The target was a contact-dependent growth inhibition system immunity protein from Yersiniaceae, and the site addressed by the nanobody (VHH) binder was a largely helical surface that mixes hydrophobic and polar side chains. All structures and binding effects described here came from a computational model of the interface, and none was measured.

Target sequence: MGNFSALEHLIQIYFGQDYYEITGATTIAGVMAFYLQDNPPSQIETLISDIAEFTAAYPNTLDDELNTRWGDDFSPELWGTTPQGFLYDVQNLALQHQG

Starting nanobody sequence: QGQLVESGGGLVQPGGSLRLSCADAGSLFFAYSMGWYRQAPGKERELVARIIVFIGIEYADFVKGRFTISRDNAKSTLYLQMNSLKPEDTAMYYCAKEVSIRGLEPQYYWGQGTRVTVSA

Backbone model:
């Protein structure tokens, strides 16, 4: 199945252990504001596509799959949300930026 | 965004059917939550049906199985199949993209609408 490389990049770099040092933010919206300014439109469109493919591929197993792939670096619970909530918010923030 | 064009409205007798289409000339159609809304003269715009990404489909209570929302990502088109139409369904029907961010009011990107008139 797909790599989800743009989604991986977002999670590992911008929501990873160094998130505050990199972004200066402590909320999903704040981190996304930095990400959206820091990345070209084509990368952001790929992110939107990656999220859509990821959620379509794992509609009932998002928790398990996200944890298997990126759980060492990222926990949605520590950000006050669920895997679905995180992906939903990130998707909509990216859509708003690209619109 | 603001590039939604509805079609398929018209005059129909009670009990008849119409299929509304909403074509999106914009990009990233597949990623948006989308819905159909309606507004009768002198009334507030109300939800008819919507597809919420990651979650599913929601219908207003008044639909009662008469309408079916669907989307075709390959054609970037949202549909509303309307069966068993009643005079109270007479309204302007709008297609919308919805962007909802936690803690903020939802943003809607509306089409211009298509008129549906149900009369004997």
């Amino acid at each position: 199945m797909g790599n989800f490389s743009a989604l991986e990049h977002l999670i590992q770099i911008y929501f990873g252990q160094d998130y505050y040092e990199i972004t200066g933010a402590t909320t999903i919206a704040g981190v996304m504001a930095f990400y959206l300014q820091d990345n070209p439109p084509s990368q952001i469109e790929t992110l939107i596509s990656d999220i859509a493919e990821f959620t379509a591929a794992y509609p009932n197993t998002l928790d398990d799959e996200l944890n298997t792939r990126w759980g060492d670096d990222f926990s949605p619970e520590l950000w006050g949300t669920t895997p679905q909530g995180f992906l939903y918010d990130v998707q909509n923030l990216a859509l708003q930026h690209q619109g | 965004q603001g590039q939604l064009v509805e079609s398929g409205g018209g005059l129909v007798q009670p009990g008849g059917s119409l299929r509304l289409s909403c074509a999106d000339a914009g990009s990233l159609f597949f990623a948006y939550s989308m819905g159909w809304y309606r507004q009768a003269p002198g009334k507030e715009r109300e939800l008819v049906a919507r597809i919420i990404v990651f979650i599913g489909i929601e219908y207003a209570d008044f639909v009662k199985g008469r309408f079916t929302i669907s989307r075709d990502n390959a054609k970037s088109t949202l549909y509303l199949q309307m069966n068993s139409l009643k005079p109270e369904d007479t309204a302007m029907y709008y297609c919308a993209k919805e962007v909802s961010i936690r803690g903020l009011e939802p943003q809607y990107y509306w089409g211009q609408g298509t008129r549906v008139t149900v009369s004997a």

Residues were numbered sequentially along each chain, without an antibody numbering scheme. In the starting model, Leu28, Phe30, Ala31 and Tyr32 of the binder's CDR1 covered a patch formed by target Ile48, Ser49, Ala52 and Leu95. CDR2 placed Val53 and Phe54 against target Tyr88, while CDR3 ran along target Asp89, Asn92, Leu93 and Gln96. Each candidate was made by mutating the working design, meaning the best nanobody up to that point, and was compared with it.

Candidate 1, F30H, was a poorer predicted binder than the starting design. Binder Phe30 had rested against target Ile48, Ser49 and Ala52, whereas histidine only grazed the latter two and no longer reached Ile48. A smaller, more polar ring was probably a weaker cover for this mostly nonpolar stretch of helix.

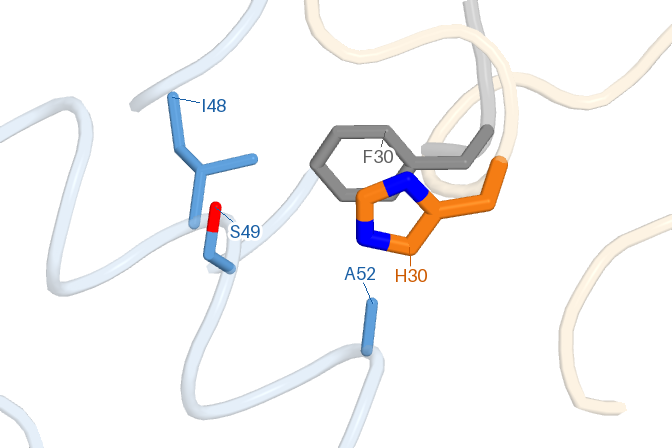
F30H beside target Ile48, Ser49 and Ala52, with the old side chain in gray, the new one in orange and target residues in blue. Throughout, dashed lines are the polar contacts of just the one model drawn; the text follows the consensus of the predictions, so the two can differ.

Candidate 2, F54V, left predicted affinity about the same, and the working design was retained. Binder Phe54 had contacted target Ile51, Thr55, Gln84, Leu87, Tyr88 and Gln91, with a backbone hydrogen bond to Gln84. Valine gave up that bond and the contacts with Ile51 and Gln91, and binder Ser100 came away from Tyr88. Neighbors may have compensated, since binder Val53 now met target Gln91 and binder Ile55 met target Gln84 and Tyr88.

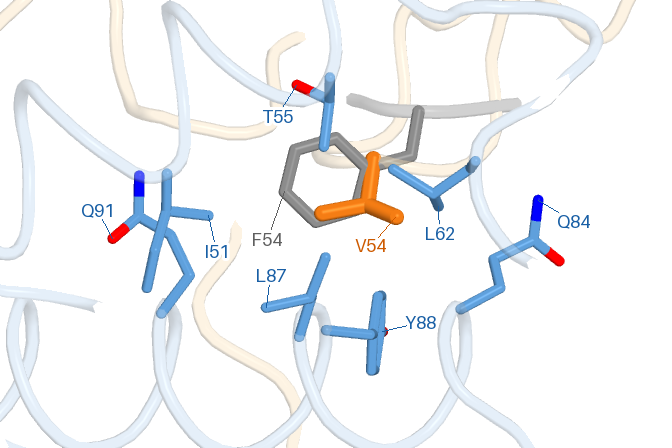
F54V among target Ile51, Thr55, Gln84, Leu87, Tyr88 and Gln91.

Candidate 3, F54V+V99T, performed on a par with the working design in silico and was not adopted. Binder Val54 showed the same reduced footprint as before. In CDR3, the contact of Val99 with target Asn92 gave way to a threonine that touched and hydrogen-bonded to target Gln96, while binder Gln107 lost its own bond to that residue. Added packing by CDR2 neighbors came alongside losses at binder Leu28 and Ser100, so the changes may have roughly canceled.

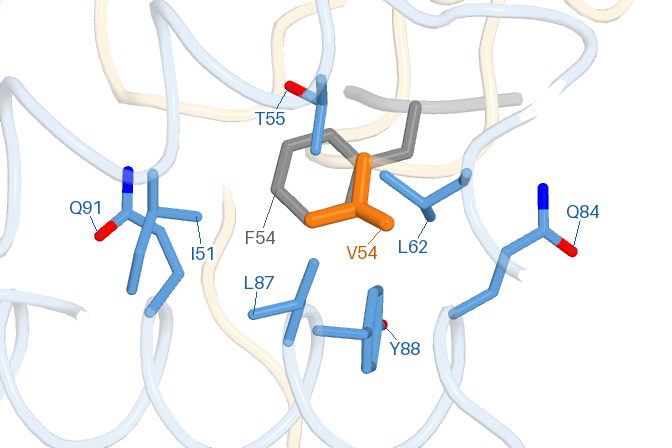
The F54V mutation of candidate 3, with target Thr55, Gln84, Leu87, Tyr88 and nearby residues.

With candidate 4, F30V, predicted affinity was far lower. The model could not place this nanobody reliably, so no new contacts could be read. A short, branched valine presumably could not span target Ile48, Ser49 and Ala52 as the phenyl ring had, suggesting that hydrophobicity alone was insufficient here.

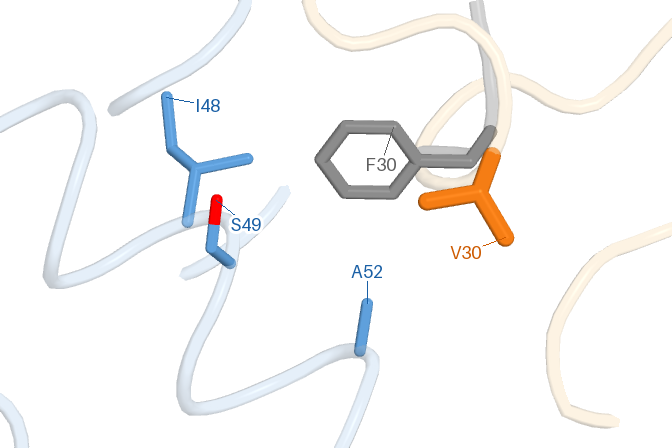
F30V near target Ile48, Ser49 and Ala52.

Candidate 5, F30S+R102A, underperformed in silico. It removed both the CDR1 ring and binder Arg102, which had formed a salt bridge with target Asp89 and hydrogen bonds to target Thr81 and the Gly85 backbone. No dependable arrangement of the complex emerged. The earlier results made loss of the ring a plausible cause, but the two mutations could not be separated.

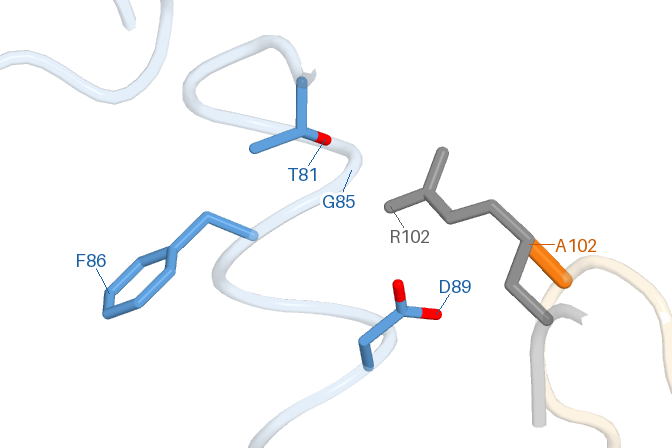
The R102A mutation of candidate 5, with target Thr81, Gly85, Phe86 and Asp89.

The modelled interface deteriorated sharply in candidate 6, F54L+I55G. Binder Phe54 had made broad contact around target Leu87 and Tyr88, while binder Ile55 had only brushed target Gln84; where their replacements sat was uncertain. Because valine had been tolerated at position 54, a glycine-induced loosening of CDR2 was one possible explanation, although a poor fit of leucine could not be excluded.

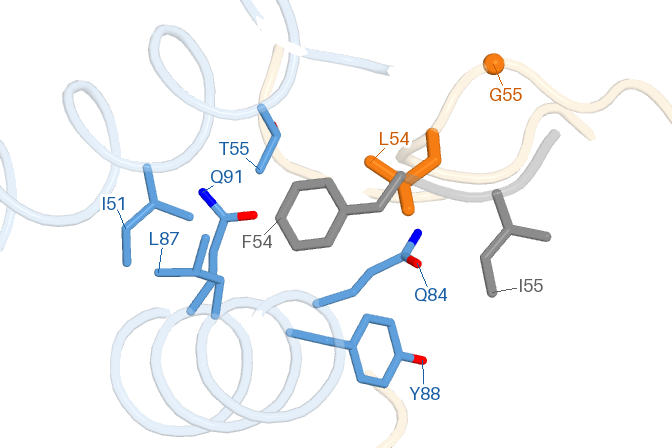
F54L+I55G with target Ile51, Thr55, Gln84, Leu87, Tyr88 and Gln91.

Candidate 7, Y32I, was a much poorer predicted binder. Tyr32 in CDR1 had lain against target Leu95, and the variant yielded no trustworthy binding geometry. Isoleucine is hydrophobic but branches close to the backbone and lacks a flat ring face, so it may have disturbed either that contact or the shape of the loop.

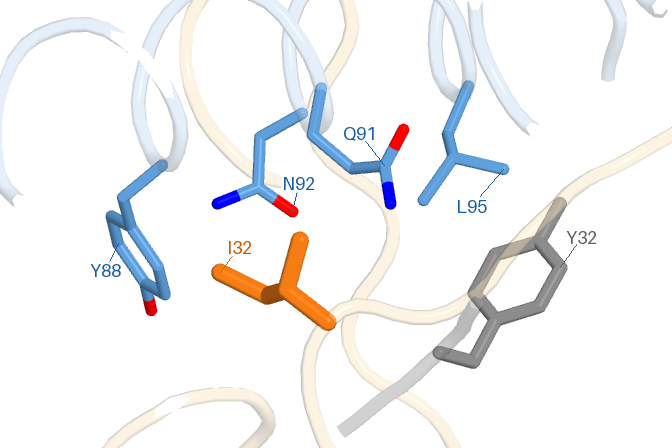
Y32I laid onto the working design's pose, with target Tyr88, Gln91, Asn92 and Leu95.

Candidate 8, A31I, was expected to hurt binding severely. The small Ala31 of CDR1 had also touched target Leu95, and with isoleucine the model settled on no convincing complex. The likeliest reading was that a methyl group fitted the available space and a larger side chain crowded it.

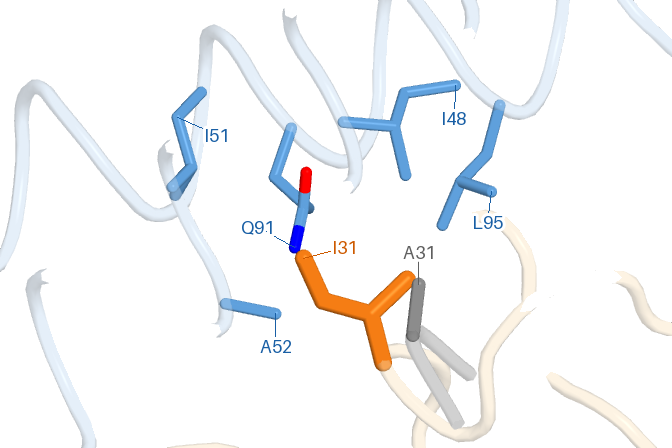
A31I superimposed on the working design's pose, with target Ile48, Ile51, Ala52, Gln91 and Leu95.

For candidate 9, F54N+S100E, predicted affinity was lower. Ser100 in CDR3 had contacted target Tyr88 and made a backbone hydrogen bond to target Asn92, while binder Phe54 had reached target Ile51 and Leu87. The variant's placement was too uncertain to interpret. A polar amide in a partly hydrophobic site, a new negative charge near target Asp89, or both could have been responsible.

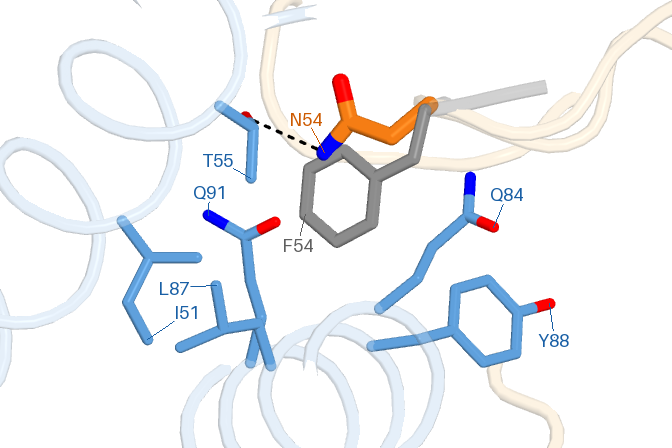
The F54N mutation of candidate 9, with target Ile51, Thr55, Gln84, Leu87, Tyr88 and Gln91.

Candidate 10, I101P, made little difference to predicted binding and was not carried forward. Proline preserved the contact of binder Ile101 with target Leu93 and added one with Asn92. Nearby, binder Val99 gained target Gln96 while binder Ser100 lost target Tyr88. This part of CDR3 appeared to accept a constrained backbone without profiting from it.

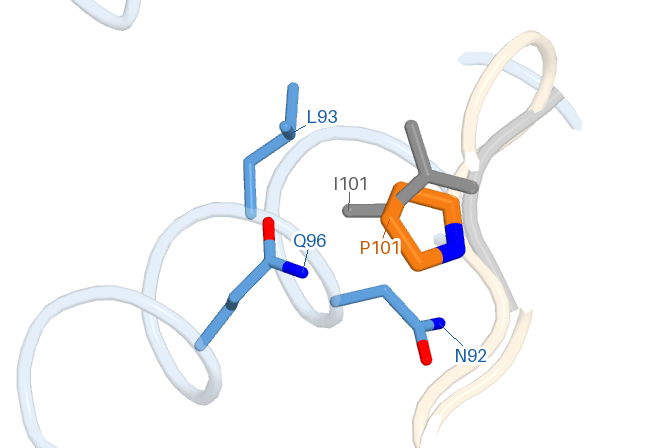
I101P next to target Asn92, Leu93 and Gln96.

In candidate 11, V99H, the modelled interface deteriorated. Binder Val99 had sat against target Asn92, whereas histidine leaned on target Gln96 instead. Threonine had made a similar switch in candidate 3 without a net penalty, so the change of partner alone did not explain the result; the bulkier, rigid ring may have fitted less well.

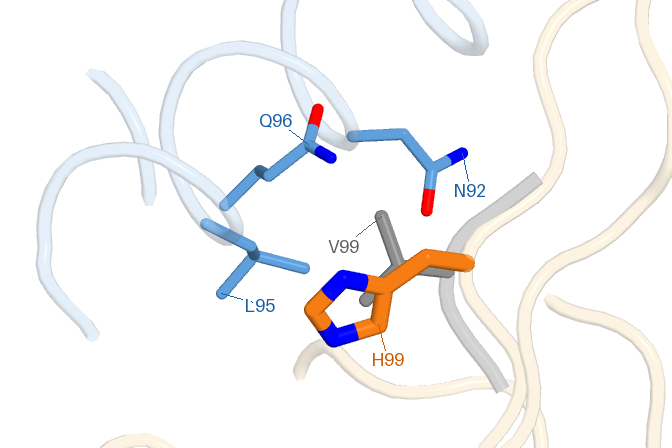
V99H with target Asn92, Leu95 and Gln96.

Candidate 12, L28W, underperformed by a wide margin in silico. Leu28 in CDR1 had bridged target Ile48 and Leu95, an aliphatic side chain between aliphatic partners. The tryptophan variant could not be positioned with confidence, possibly because the indole was too large for that space.

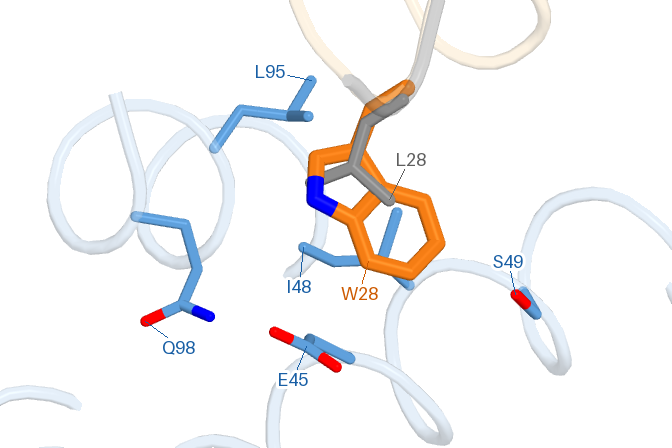
L28W with target Glu45, Ile48, Ser49, Leu95 and Gln98.

Predicted affinity was much lower for candidate 13, A31W+F54H. These mutations altered both the close contact of binder Ala31 with target Leu95 and the broad packing of binder Phe54, and no reliable complex remained to inspect. Crowding by tryptophan would agree with the A31I result, but the more polar histidine may also have contributed.

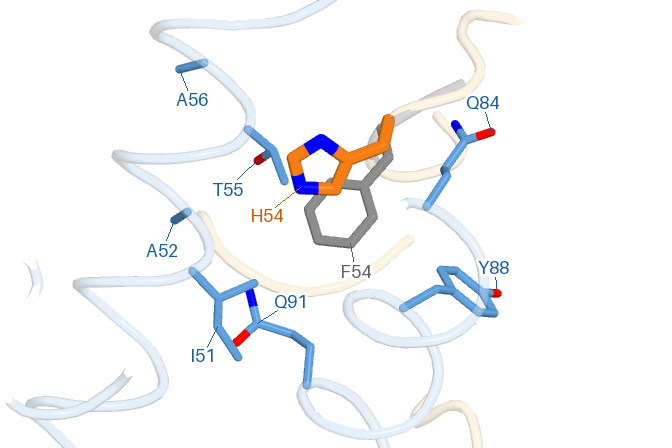
The F54H mutation of candidate 13 laid onto the working design's pose, with target Ile51, Thr55, Gln84, Tyr88, Gln91 and neighbors.

Candidate 14, I55Y, was a better predicted binder and became the working design. Where Ile55 in CDR2 had scarcely reached target Gln84, tyrosine lay against both Gln84 and Tyr88. Its longer side chain and flat ring suit packing against an amide and another aromatic group, and probably turned a marginal position into a useful extension of the interface.

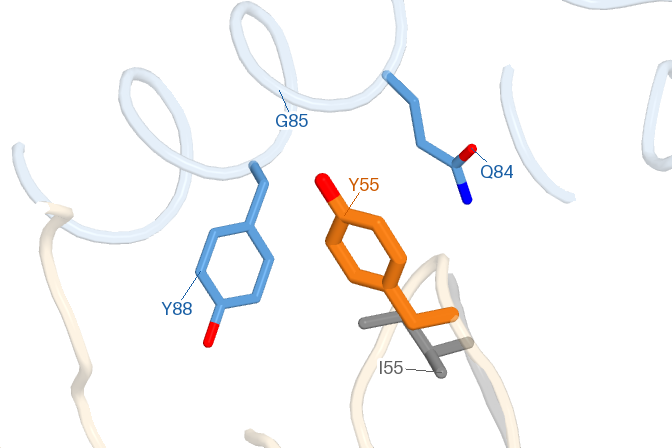
I55Y beside target Gln84, Gly85 and Tyr88.

Candidate 15 added F30G to the design carrying Tyr55 and was a far poorer predicted binder. Glycine left no side chain to cover target Ile48, Ser49 and Ala52, and the model found no well-defined binding mode. Lost packing was the probable cause, perhaps compounded by a more flexible CDR1.

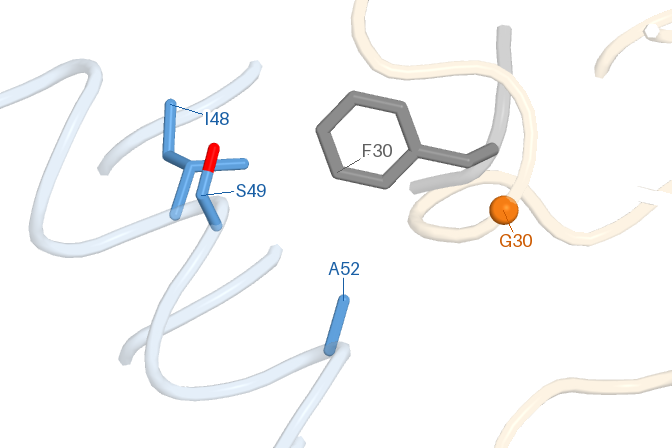
F30G with target Ile48, Ser49 and Ala52.

The modelled interface was about as favorable with candidate 16, S100G, as without the mutation, so serine stayed. Glycine lost the contact of binder Ser100 with target Tyr88 but kept the backbone hydrogen bond to target Asn92. This suggested that the main chain mattered more here than the serine side chain did.

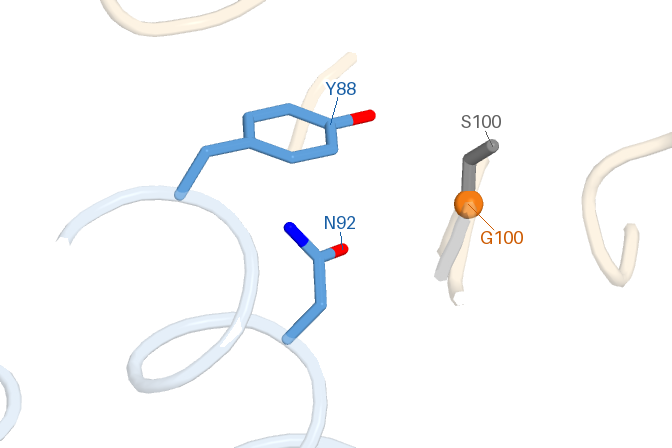
S100G near target Tyr88 and Asn92.

Candidate 17, R102S, outperformed the working design in silico and was carried forward together with I55Y. Binder Arg102 had formed a salt bridge with target Asp89 and a hydrogen bond to target Thr81. Serine gave up both, kept the backbone hydrogen bond to Asp89 present in the working design, and added one from its hydroxyl. Binder Ile101 also came against Asp89, and binder Ser100 exchanged packing on target Tyr88 for a hydrogen bond. The short side chain may have let CDR3 settle more snugly, and surface salt bridges often return little once desolvation and the ordering of a long side chain are paid for.

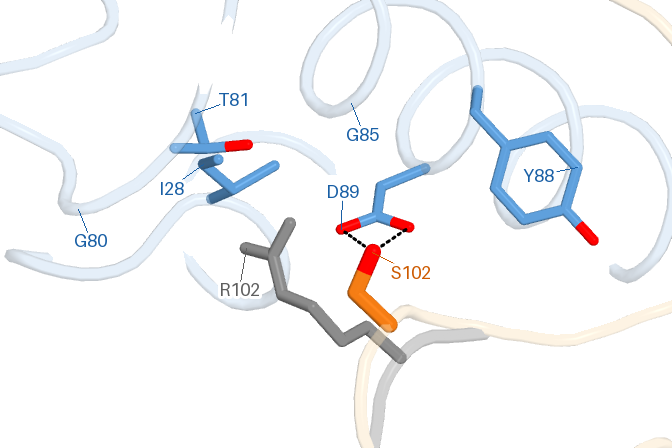
R102S with target Thr81, Gly85, Tyr88, Asp89 and surrounding residues.

With candidate 18, F30Y+V99L, predicted affinity was higher, and both mutations entered the working design. Binder Tyr30 maintained the ring's contacts with target Ile48, Ser49 and Ala52. Binder Val99 had by then been touching target Asn92 and Gln96, and leucine kept both while extending to Leu95. Binder Ser100 reverted from hydrogen bonding to packing against target Tyr88. The added hydrophobic contact offered a plausible explanation, but neither mutation was tested alone.

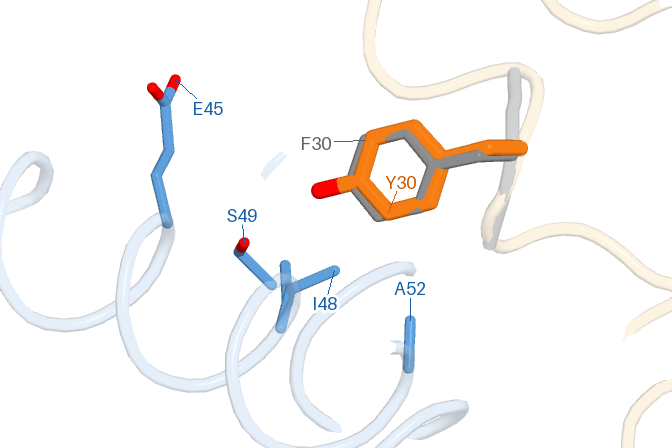
The F30Y mutation of candidate 18, with target Glu45, Ile48, Ser49 and Ala52.

Candidate 19, A31Q, was expected to hurt binding greatly and was discarded. Binder Ala31 had still been in contact with target Leu95, whereas the glutamine variant had no credible placement. Since polar glutamine fared as badly as nonpolar isoleucine, size seemed a more likely constraint than polarity.

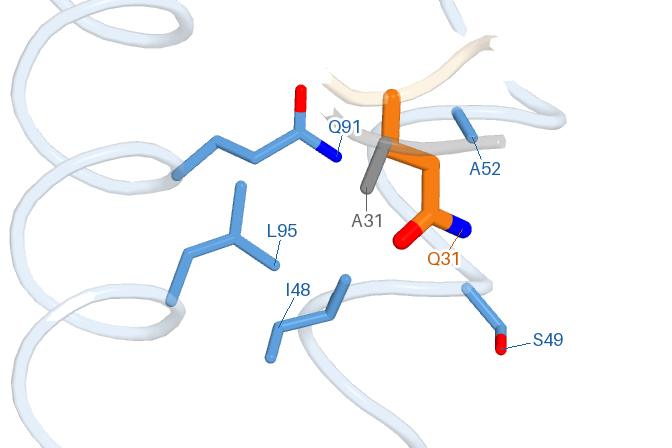
A31Q among target Ile48, Ser49, Ala52, Gln91 and Leu95.

The best design overall was candidate 18, which carried F30Y+I55Y+V99L+R102S relative to the start. It was a far better predicted binder than the starting nanobody, and its interface was modelled with confidence.

Final nanobody sequence: QGQLVESGGGLVQPGGSLRLSCADAGSLFYAYSMGWYRQAPGKERELVARIIVFYGIEYADFVKGRFTISRDNAKSTLYLQMNSLKPEDTAMYYCAKELSISGLEPQYYWGQGTRVTVSA

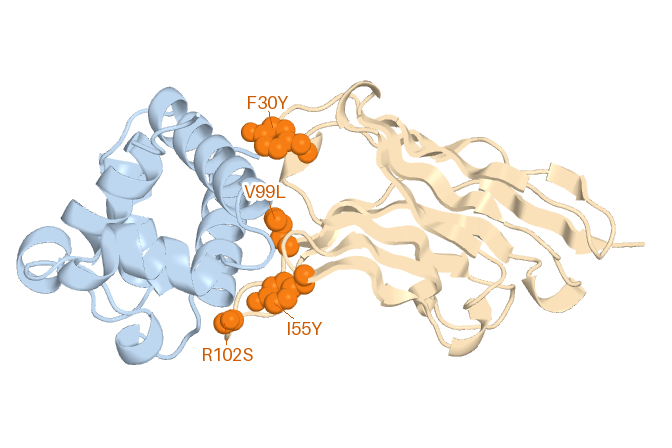
The whole final complex, with the target in pale blue, the binder in pale orange and the side chains that differ from the start as orange spheres.

Taken together, the predictions favored a closely fitted CDR1 over target Ile48, Ser49, Ala52 and Leu95. On the binder this meant leucine at position 28, a phenylalanine or tyrosine ring at 30, a side chain as small as alanine at 31 and tyrosine at 32. In CDR2 they favored hydrophobic coverage around target Tyr88, supplied by binder Ile52 and Val53, phenylalanine at 54 (where valine was also tolerated) and a tyrosine at 55 that reached target Gln84 as well. In CDR3 the preferred design had leucine at 99 against target Asn92, Leu95 and Gln96, although its benefit was seen only together with F30Y. It also had a small residue at binder position 100 with a backbone hydrogen bond to target Asn92, a nonpolar residue at 101 against target Leu93, and a short hydrogen-bond donor at 102 for target Asp89, where serine was preferred to arginine.

The predictions argued against enlarging binder residue 31, placing tryptophan at 28, replacing the ring at 30 with histidine or a small residue, and introducing isoleucine at 32 or histidine at 99. Leucine or polar residues at binder position 54, glycine at 55, glutamate at 100 and alanine at 102 appeared only in unfavorable pairs, so their individual effects remained unresolved.